Side-chain preferences of a nanobody modelled against a DUF1488 protein

The target is a DUF1488 domain-containing protein from Sphingobium phenoxybenzoativorans, or possibly a single domain of it. The site is a largely helical surface, bordered by strands and a loop, that mixes nonpolar and charged side chains. All structures and binding effects described here come from computational prediction, and none from experiment.

Target sequence: MGRIKLTFDWANARAKDGALWIDCHDGSNIVAKISQDTMNAAIKGASSDLIDHERGRRQWLETAIRRRYIATRASGGATKRRPDHVEVLIVGKEDFA

Starting nanobody sequence: QVQLVESGGGLVQAEGSLRLSCLVSGDHLWGFYLGWYRQAPGKQREFVARINSMGQTKYADSVRGRFTISKDNSKKTLYLQMGSLQPEDTAVYYCRLQSLDDYWGQGTQVTVSS

Predicted complex (target, then binder):
């Protein structure tokens, strides 16, 4: 099974309402939300070598977002198209492994 | 836009103390680390200390036990308390925010005379 094709728009990543919001795309528009509280809980287990650099920090976040994406599809939810809504992925500390 | 402004540098005698401050201004930033680096003339910039969003700290071996990093989130200020200063600590000290991008301050000069 190949790697999922979820792409990330880091140029438009933003901090709002105590959370990081990252636009993603899998053929449809998705927004990932990661709260500061989730980040604080997850940092305890992070490799300092990985998150010490900008690219490593992005990869670390992308891995968590991909896990949430996969988990959401695995819970039996069919991909839904809502022309007036963007899917929001709420990333939790469990997604950081 | 994020700006980091250091202050508190100056001339101090050996064995003296200084406290550096770094004011982080701009939109409320989501960040991984705040830290201090330093660069002596003719040398590469080197790590001094950092603190993560949970308050966990790390120090370079050369400053451990003499320097203390701390932050005050309500004042958006990072501190470096420097004690037992030696001439080898003479450098320009830089504040760094490691967020999605890396941000650096302009630096503040610390000069330790014997």
């Amino acid at each position: 099974m190949g790697r999922i094709k979820l792409t990330f728009d880091w140029a438009n990543a933003r901090a709002k309402d105590g959370a990081l919001w990252i636009d993603c795309h899998d053929g449809s528009n998705i927004v990932a939300k990661i709260s500061q509280d989730t980040m604080n809980a997850a940092i305890k287990g992070a490799s300092s070598d990985l998150i010490d650099h900008e690219r490593g920090r992005r990869q670390w976040l992308e891995t968590a977002i991909r896990r949430r994406y996969i988990a959401t599809r695995a819970s039996g939810g069919a991909t839904k198209r809502r022309p007036d809504h963007v899917e929001v992925l709420i990333v939790g500390k469990e997604d950081f492994a | 836009q994020v700006q980091l402004v250091e202050s508190g540098g100056g001339l101090v005698q050996a064995e003296g103390s200084l406290r550096l401050s770094c004011l982080v201004s701009g939109d409320h930033l989501w960040g991984f680390y705040l830290g201090w680096y330093r660069q002596a003339p003719g040398k590469q910039r080197e790590f001094v200390a950092r603190i993560n969003s949970m308050g966990q700290t790390k120090y370079a071996d050369s400053v451990r036990g003499r320097f203390t990093i701390s932050k005050d989130n309500s004042k958006k200020t990072l501190y470096l308390q420097m004690g037992s200063l030696q001439p080898e600590d003479t450098a320009v000290y830089y504040c760094r925010l490691q967020s999605l991008d890396d941000y650096w301050g302009q630096g503040t000069q610390v000069t330790v005379s014997s």

Residues are numbered sequentially along each chain, without an antibody numbering scheme. Each mutant is built from and compared with the incumbent, the best design up to that point, which is initially the starting nanobody.

Changing F to D at position 32, in CDR1, lowers predicted affinity. The phenylalanine lies against target M39, I43, I51, R57 and W60, whereas the aspartate cannot be placed with confidence. A small charged group is probably a poor substitute for a ring in this mostly nonpolar pocket. The starting design remains the incumbent.

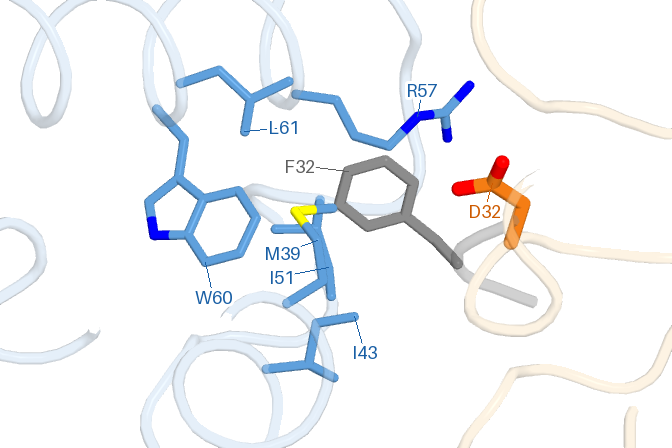
F to D at position 32 is shown near target M39, I43, I51, R57 and W60, with the old side chain gray, the new one orange and target residues blue. Throughout, dashed lines are the polar contacts of just the one model drawn; a bond that most other predictions lack is treated as absent in the text.

Changing W to F at position 30, also in CDR1, is predicted to boost binding greatly. The tryptophan only grazes target Q36, but the phenylalanine settles against Q36, M39 and I43. Binder L29 also gains contact with target R14 and A15, and binder M54 with target K44. The smaller ring appears to fit where the indole does not, letting the loop sit closer. This mutant becomes the incumbent.

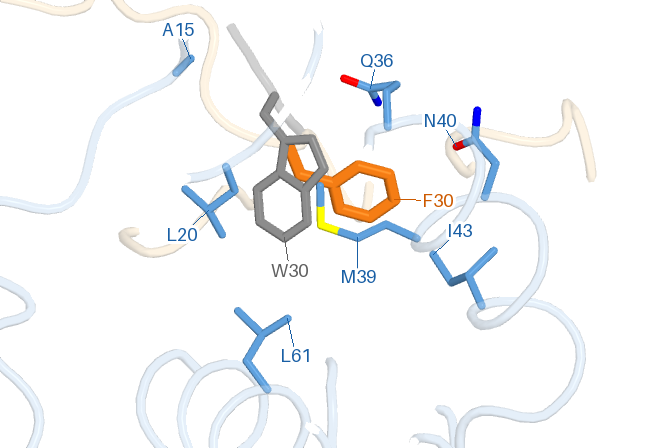
W to F at position 30 is shown with target A15, L20, Q36, M39 and I43.

With S to R at position 99, in CDR3, predicted affinity is much lower. Both residues hydrogen-bond to target R57 through their backbone, so the longer side chain adds no contact. Binder F30 gains target L20, but binder L29 loses target R14 and L20, and binder M54 loses target K44. These distant shifts suggest an altered pose, although the local contacts do not explain the penalty. The change is dropped.

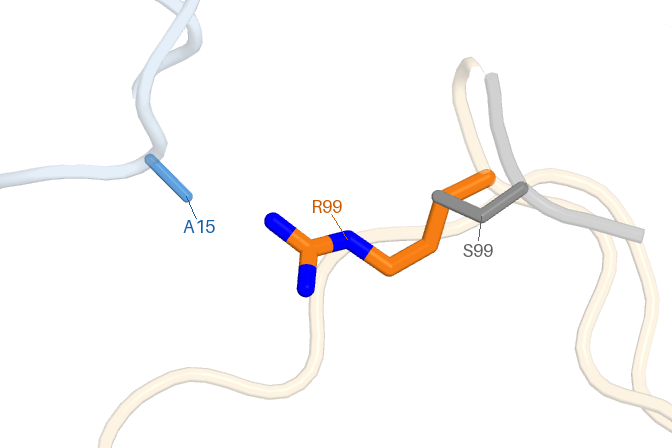
S to R at position 99 is shown with target A15.

A mutant combining G to V at position 31, Y to F at position 33, Q to A at position 98 and D to S at position 101 outperforms the incumbent in silico. In CDR1, V31 makes a backbone hydrogen bond to target Q36 that the glycine lacked, and F33 keeps the contact with target I51 while adding D52. In CDR3, A98 still touches target R57 but gives up the glutamine's hydrogen bonds to target D52. S101 forfeits a salt bridge to target R58 while removing a negative charge near target E54. Better packing and less repulsion may outweigh the lost polar bonds, but no single change can be credited. All four are carried forward.

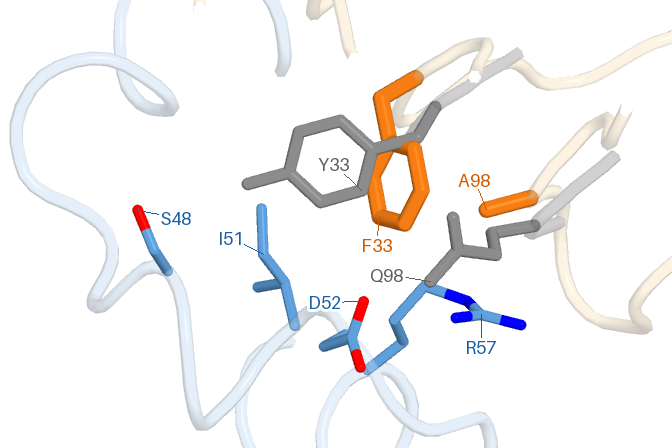
Y to F at position 33 and Q to A at position 98 are shown with target S48, I51, D52 and R57.

Together, F to Y at position 30, N to P at position 52 and S to G at position 53 leave predicted affinity essentially unchanged. Y30 keeps target M39 and trades the nonpolar A19, L20 and I34 for contact with Q36 and a hydrogen bond to N40. In CDR2, P52 loses the asparagine's contact with target I43, and G53 loses the serine's hydrogen bond to target N40. Binder L29 meanwhile gains target A13, R14 and A15. Gains and losses may cancel, and the incumbent stands.

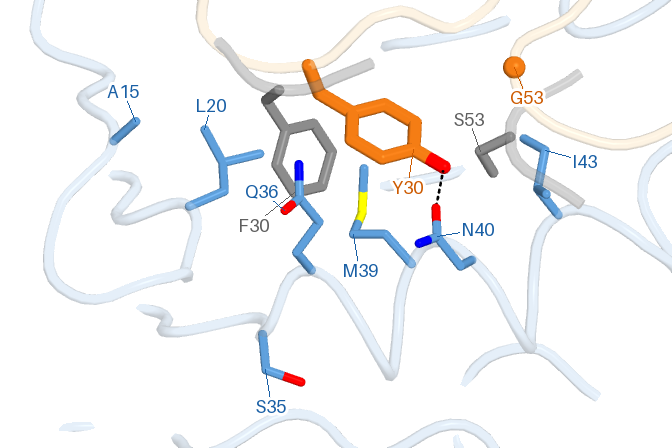
F to Y at position 30 and S to G at position 53 are shown with target L20, Q36, M39, N40 and I43.

For M to Y at position 54, in CDR2, the predicted effect is positive. The methionine rests on target N40 and I43, and the tyrosine on N40 and K44. Binder Q56 gains a hydrogen bond to the backbone of target K44, and binder F32 picks up target I43. A flat ring with a polar tip plausibly suits this edge of the site, where it can lie along the lysine's hydrocarbon chain. This mutant becomes the incumbent.

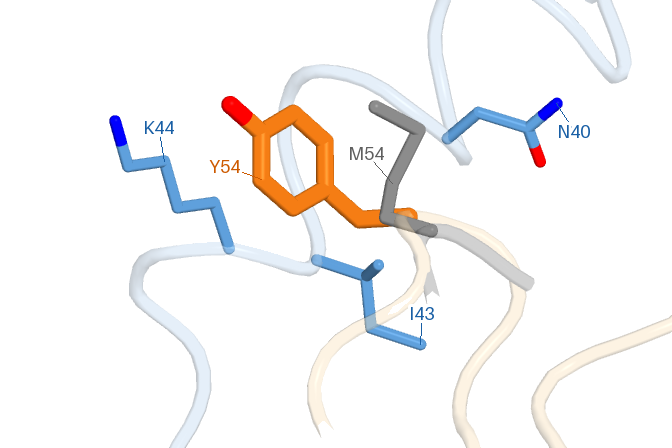
M to Y at position 54 is shown with target N40, I43 and K44.

Changing N to V at position 52 is predicted to diminish binding. Though more hydrophobic, the valine hardly reaches target I43, against which the asparagine sits. The salt bridge from binder R50 to target D52 disappears, as does the hydrogen bond from binder Q56 to target K44. The branched side chain may disturb how CDR2 presents these neighbours. The asparagine is retained.

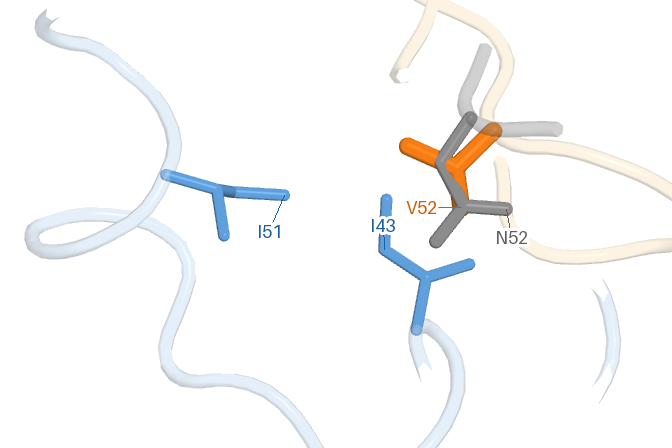
N to V at position 52 is shown with target I43 and I51.

With H to Y at position 28, F to I at position 30 and S to R at position 99, predicted affinity is higher. Y28 loses the histidine's contact with target A15, which binder L29 and I30 now touch. I30 gives up target I34 but keeps A19, L20, Q36 and M39, and adds a backbone hydrogen bond to Q36. R99 preserves the backbone bond to target R57, while binder D102 gains one to target E54 at the price of bringing like charges together. Since the arginine was strongly unfavourable alone in an earlier design, either its effect depends on context or the other changes offset it. All three enter the incumbent.

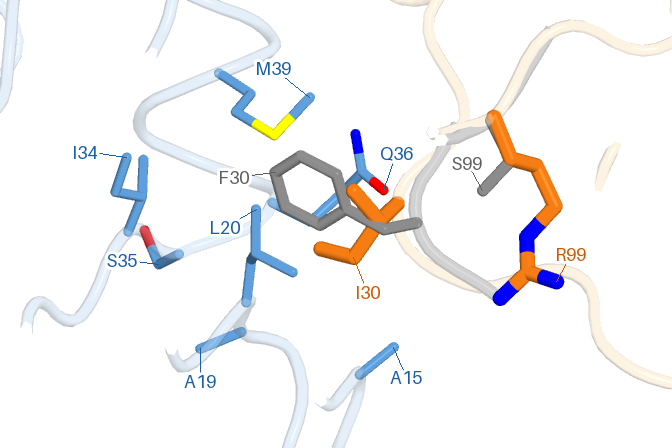
F to I at position 30 and S to R at position 99 are shown with target A15, A19, L20, I34, Q36 and M39.

A mutant carrying I to G at position 30, F to G at position 33, N to Y at position 52 and S to D at position 53 underperforms badly in silico. G30 keeps the backbone bond to target Q36 but none of the isoleucine's packing, and G33 abandons target I51 and D52. Y52 and D53 preserve their predecessors' contacts with target I43 and N40, respectively. Stripping two hydrophobic side chains from CDR1 is a likely cost, though the CDR2 changes may contribute too. None is kept.

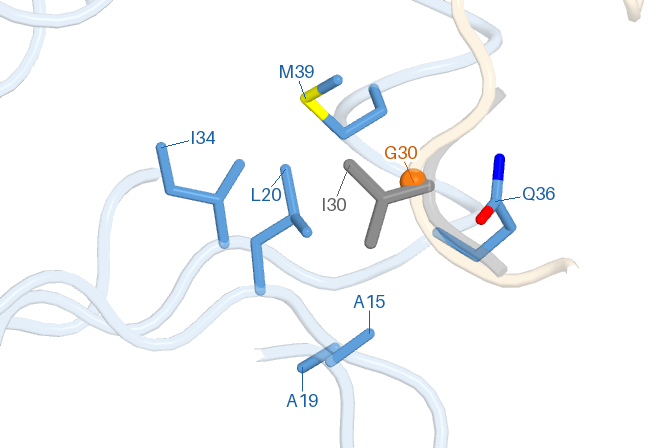
I to G at position 30 is shown with target A15, A19, L20, Q36 and M39.

For F to W at position 32, the predicted effect is strongly negative. The tryptophan retains target M39, I43, R57, W60 and L61 and even adds I51. However, binder V31 loses its backbone bond to target Q36, and binder N52 loses target I43. The larger ring may fit only by displacing its neighbours, so a broader footprint need not mean a better interface. The phenylalanine stays.

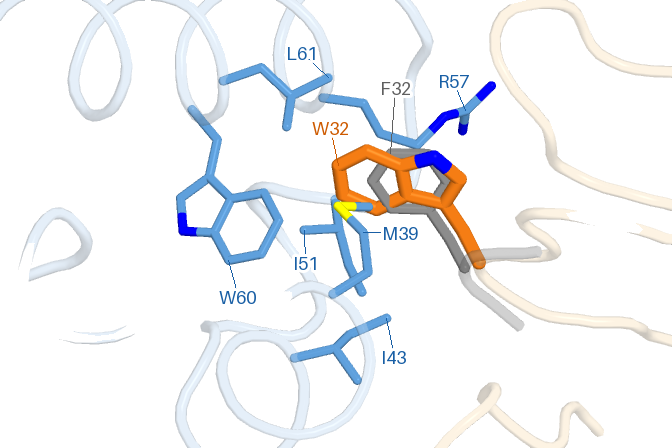
F to W at position 32 is shown with target M39, I43, I51, R57, W60 and L61.

Combining L to W at position 29, V to T at position 31 and Y to F at position 54 sharply lowers predicted affinity. W29 extends beyond the leucine's contact with target A15 to reach L20 and hydrogen-bond with Q36, while binder I30 loses target A15, A19 and L20. T31 lacks the valine's backbone bond to target Q36 and only brushes M39 and I43. F54 touches target N40 and K44 just as the tyrosine does. The tryptophan may crowd I30 out of its place, although this mutant does not isolate that effect. The incumbent is unchanged.

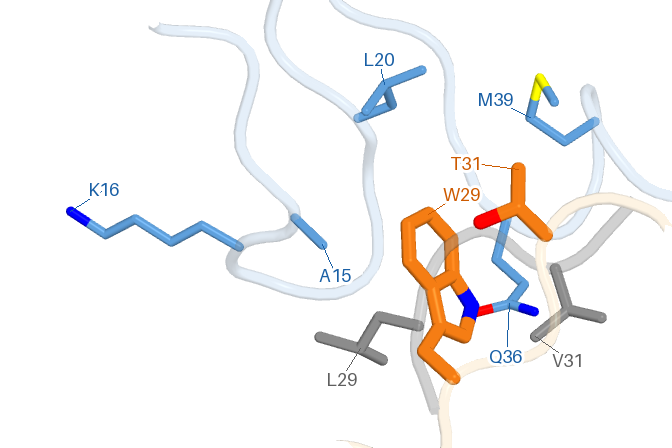
L to W at position 29 and V to T at position 31 are shown with target A15, L20, Q36 and M39.

Changing S to D at position 53, this time alone, is predicted to diminish binding severely. The aspartate keeps the hydrogen bond to target N40 and also presses against that residue. Binder Y54 gains target A41, and binder I30 loses target A15. These modest shifts hardly account for so large an effect, which may reflect extra bulk or a partly buried charge. The change is discarded.

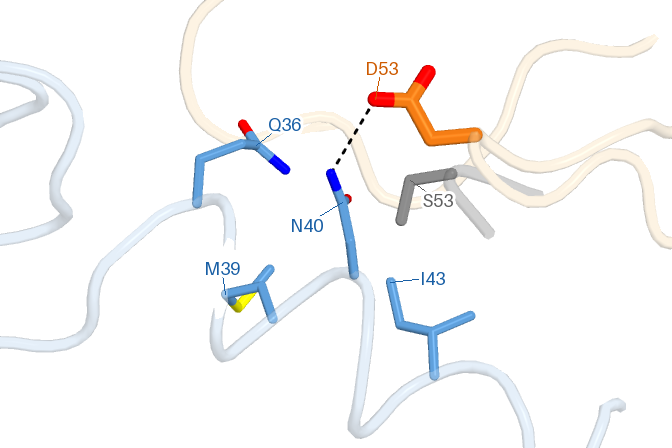
S to D at position 53 is shown with target Q36, M39, N40 and I43.

With S to Y at position 53, the design greatly underperforms in silico. The ring contacts target N40 without the serine's hydrogen bond, while binder N52 loses target I43 and binder Q56 loses its bond to target K44. As both aspartate and tyrosine are unfavourable, and glycine was tolerated in combination, limited room seems a better explanation than the hydrogen bond alone. The serine remains.

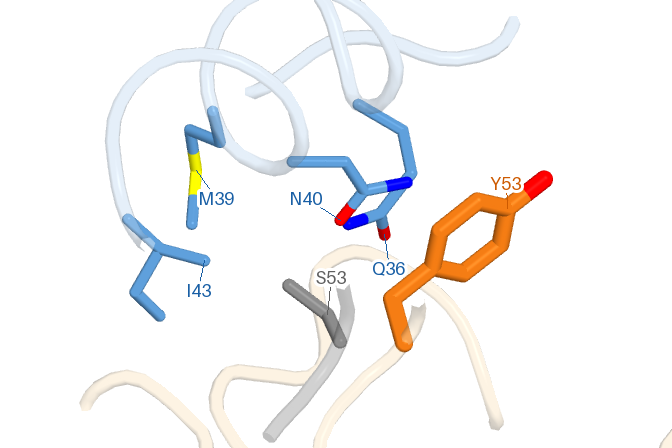
S to Y at position 53 is shown with target Q36, M39, N40 and I43.

For L to I at position 100, in CDR3, the predicted effect is neutral. Both isomers rest on target W10 and L20, although binder R50 no longer packs against target S48. This nonpolar patch seems to accept either branching pattern, and the incumbent keeps its leucine.

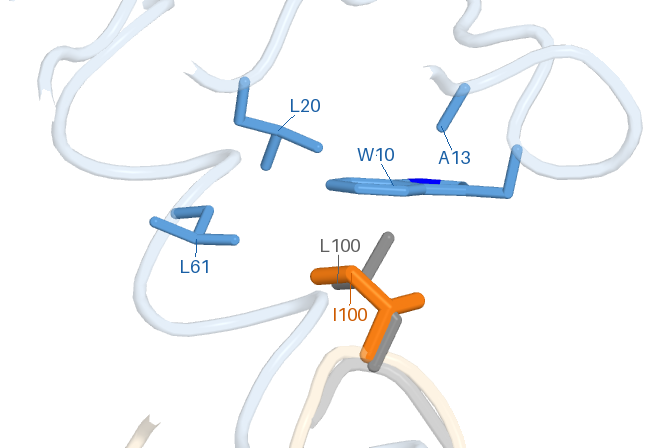
L to I at position 100 is shown with target W10, A13, L20 and L61.

A mutant with L to A at position 29, F to I at position 32 and N to T at position 52 has much lower predicted affinity. A29 and T52 barely maintain their predecessors' contacts with target A15 and I43, respectively. I32 holds target M39, I43 and R57 and adds I51, but no longer reaches W60 or L61. Binder F33 loses target I51, and binder Q56 its bond to target K44. Thinner packing at several places probably contributes, and the changes are not adopted.

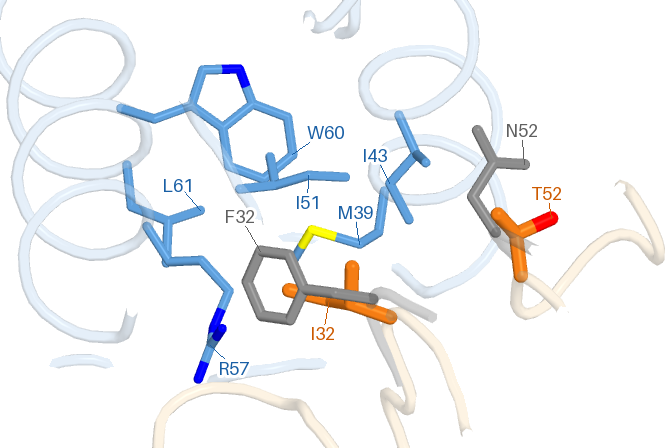
F to I at position 32 and N to T at position 52 are shown with target M39, I43, I51, R57, W60 and L61.

Together, L to T at position 29, I to L at position 30, F to E at position 32 and Y to A at position 54 have a large negative predicted effect. T29 only skims target A15, and L30 keeps target A15 and L20 but loses A19, Q36 and M39. E32 makes no stable contact in place of the ring, and A54 keeps target K44 but loses N40. New polar links, from binder Y37 to target D52 and binder R50 to target D49, apparently cannot compensate. The result agrees with the earlier acidic change at position 32, though the causes cannot be separated. The incumbent stands.

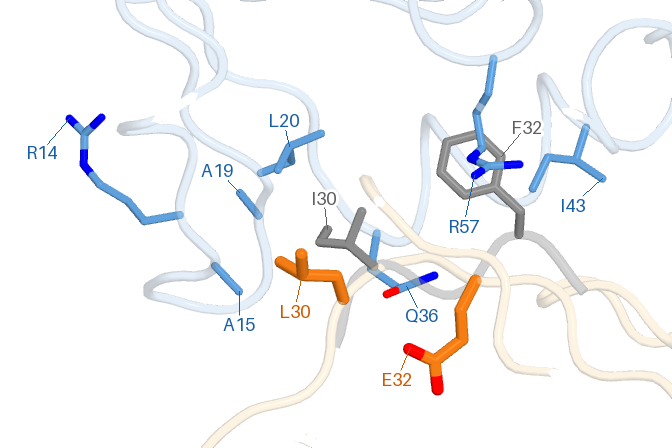
I to L at position 30 and F to E at position 32 are shown with target A15, A19, L20, Q36, I43 and R57.

The best design overall is therefore the incumbent carrying Y28, I30, V31, F33, Y54, A98, R99 and S101. It far outperforms the starting nanobody in silico, and its interface is predicted with confidence.

Final nanobody sequence: QVQLVESGGGLVQAEGSLRLSCLVSGDYLIVFFLGWYRQAPGKQREFVARINSYGQTKYADSVRGRFTISKDNSKKTLYLQMGSLQPEDTAVYYCRLARLSDYWGQGTQVTVSS

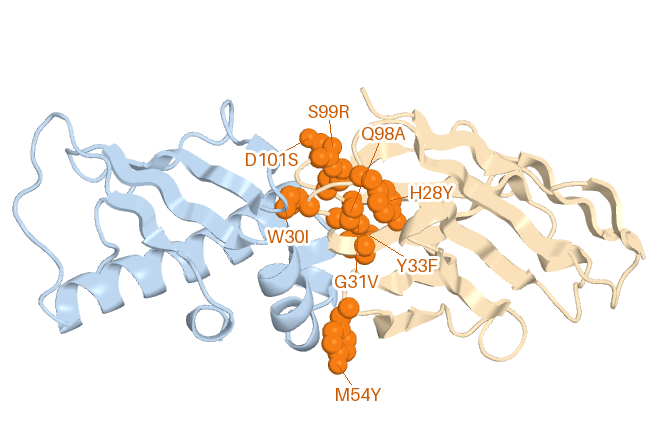
The whole final complex is shown with the target pale blue, the binder pale orange and side chains that differ from the start as orange spheres.

The predictions favour a binder that covers this target's nonpolar surface with closely sized side chains. In CDR1, they prefer phenylalanine at position 32, against target M39, I43, R57, W60 and L61, and isoleucine or phenylalanine at position 30, over target A19, L20 and M39. Binder L29 and F33 extend this packing, and the backbone at positions 30 and 31 hydrogen-bonds to target Q36. In CDR2, they favour asparagine over valine at position 52, a small residue such as serine at position 53 beside target N40, and tyrosine at position 54 along target K44. In CDR3, leucine or isoleucine at position 100 covers target W10 and L20. Salt bridges from binder R50 and R96 to target D52, and from binder D102 to target R57, complete the modelled interface, although none is tested on its own. The predictions argue against tryptophan at positions 30 and 32, an acidic residue at position 32, and aspartate or tyrosine at position 53, and they support arginine at position 99 only in the company of other changes.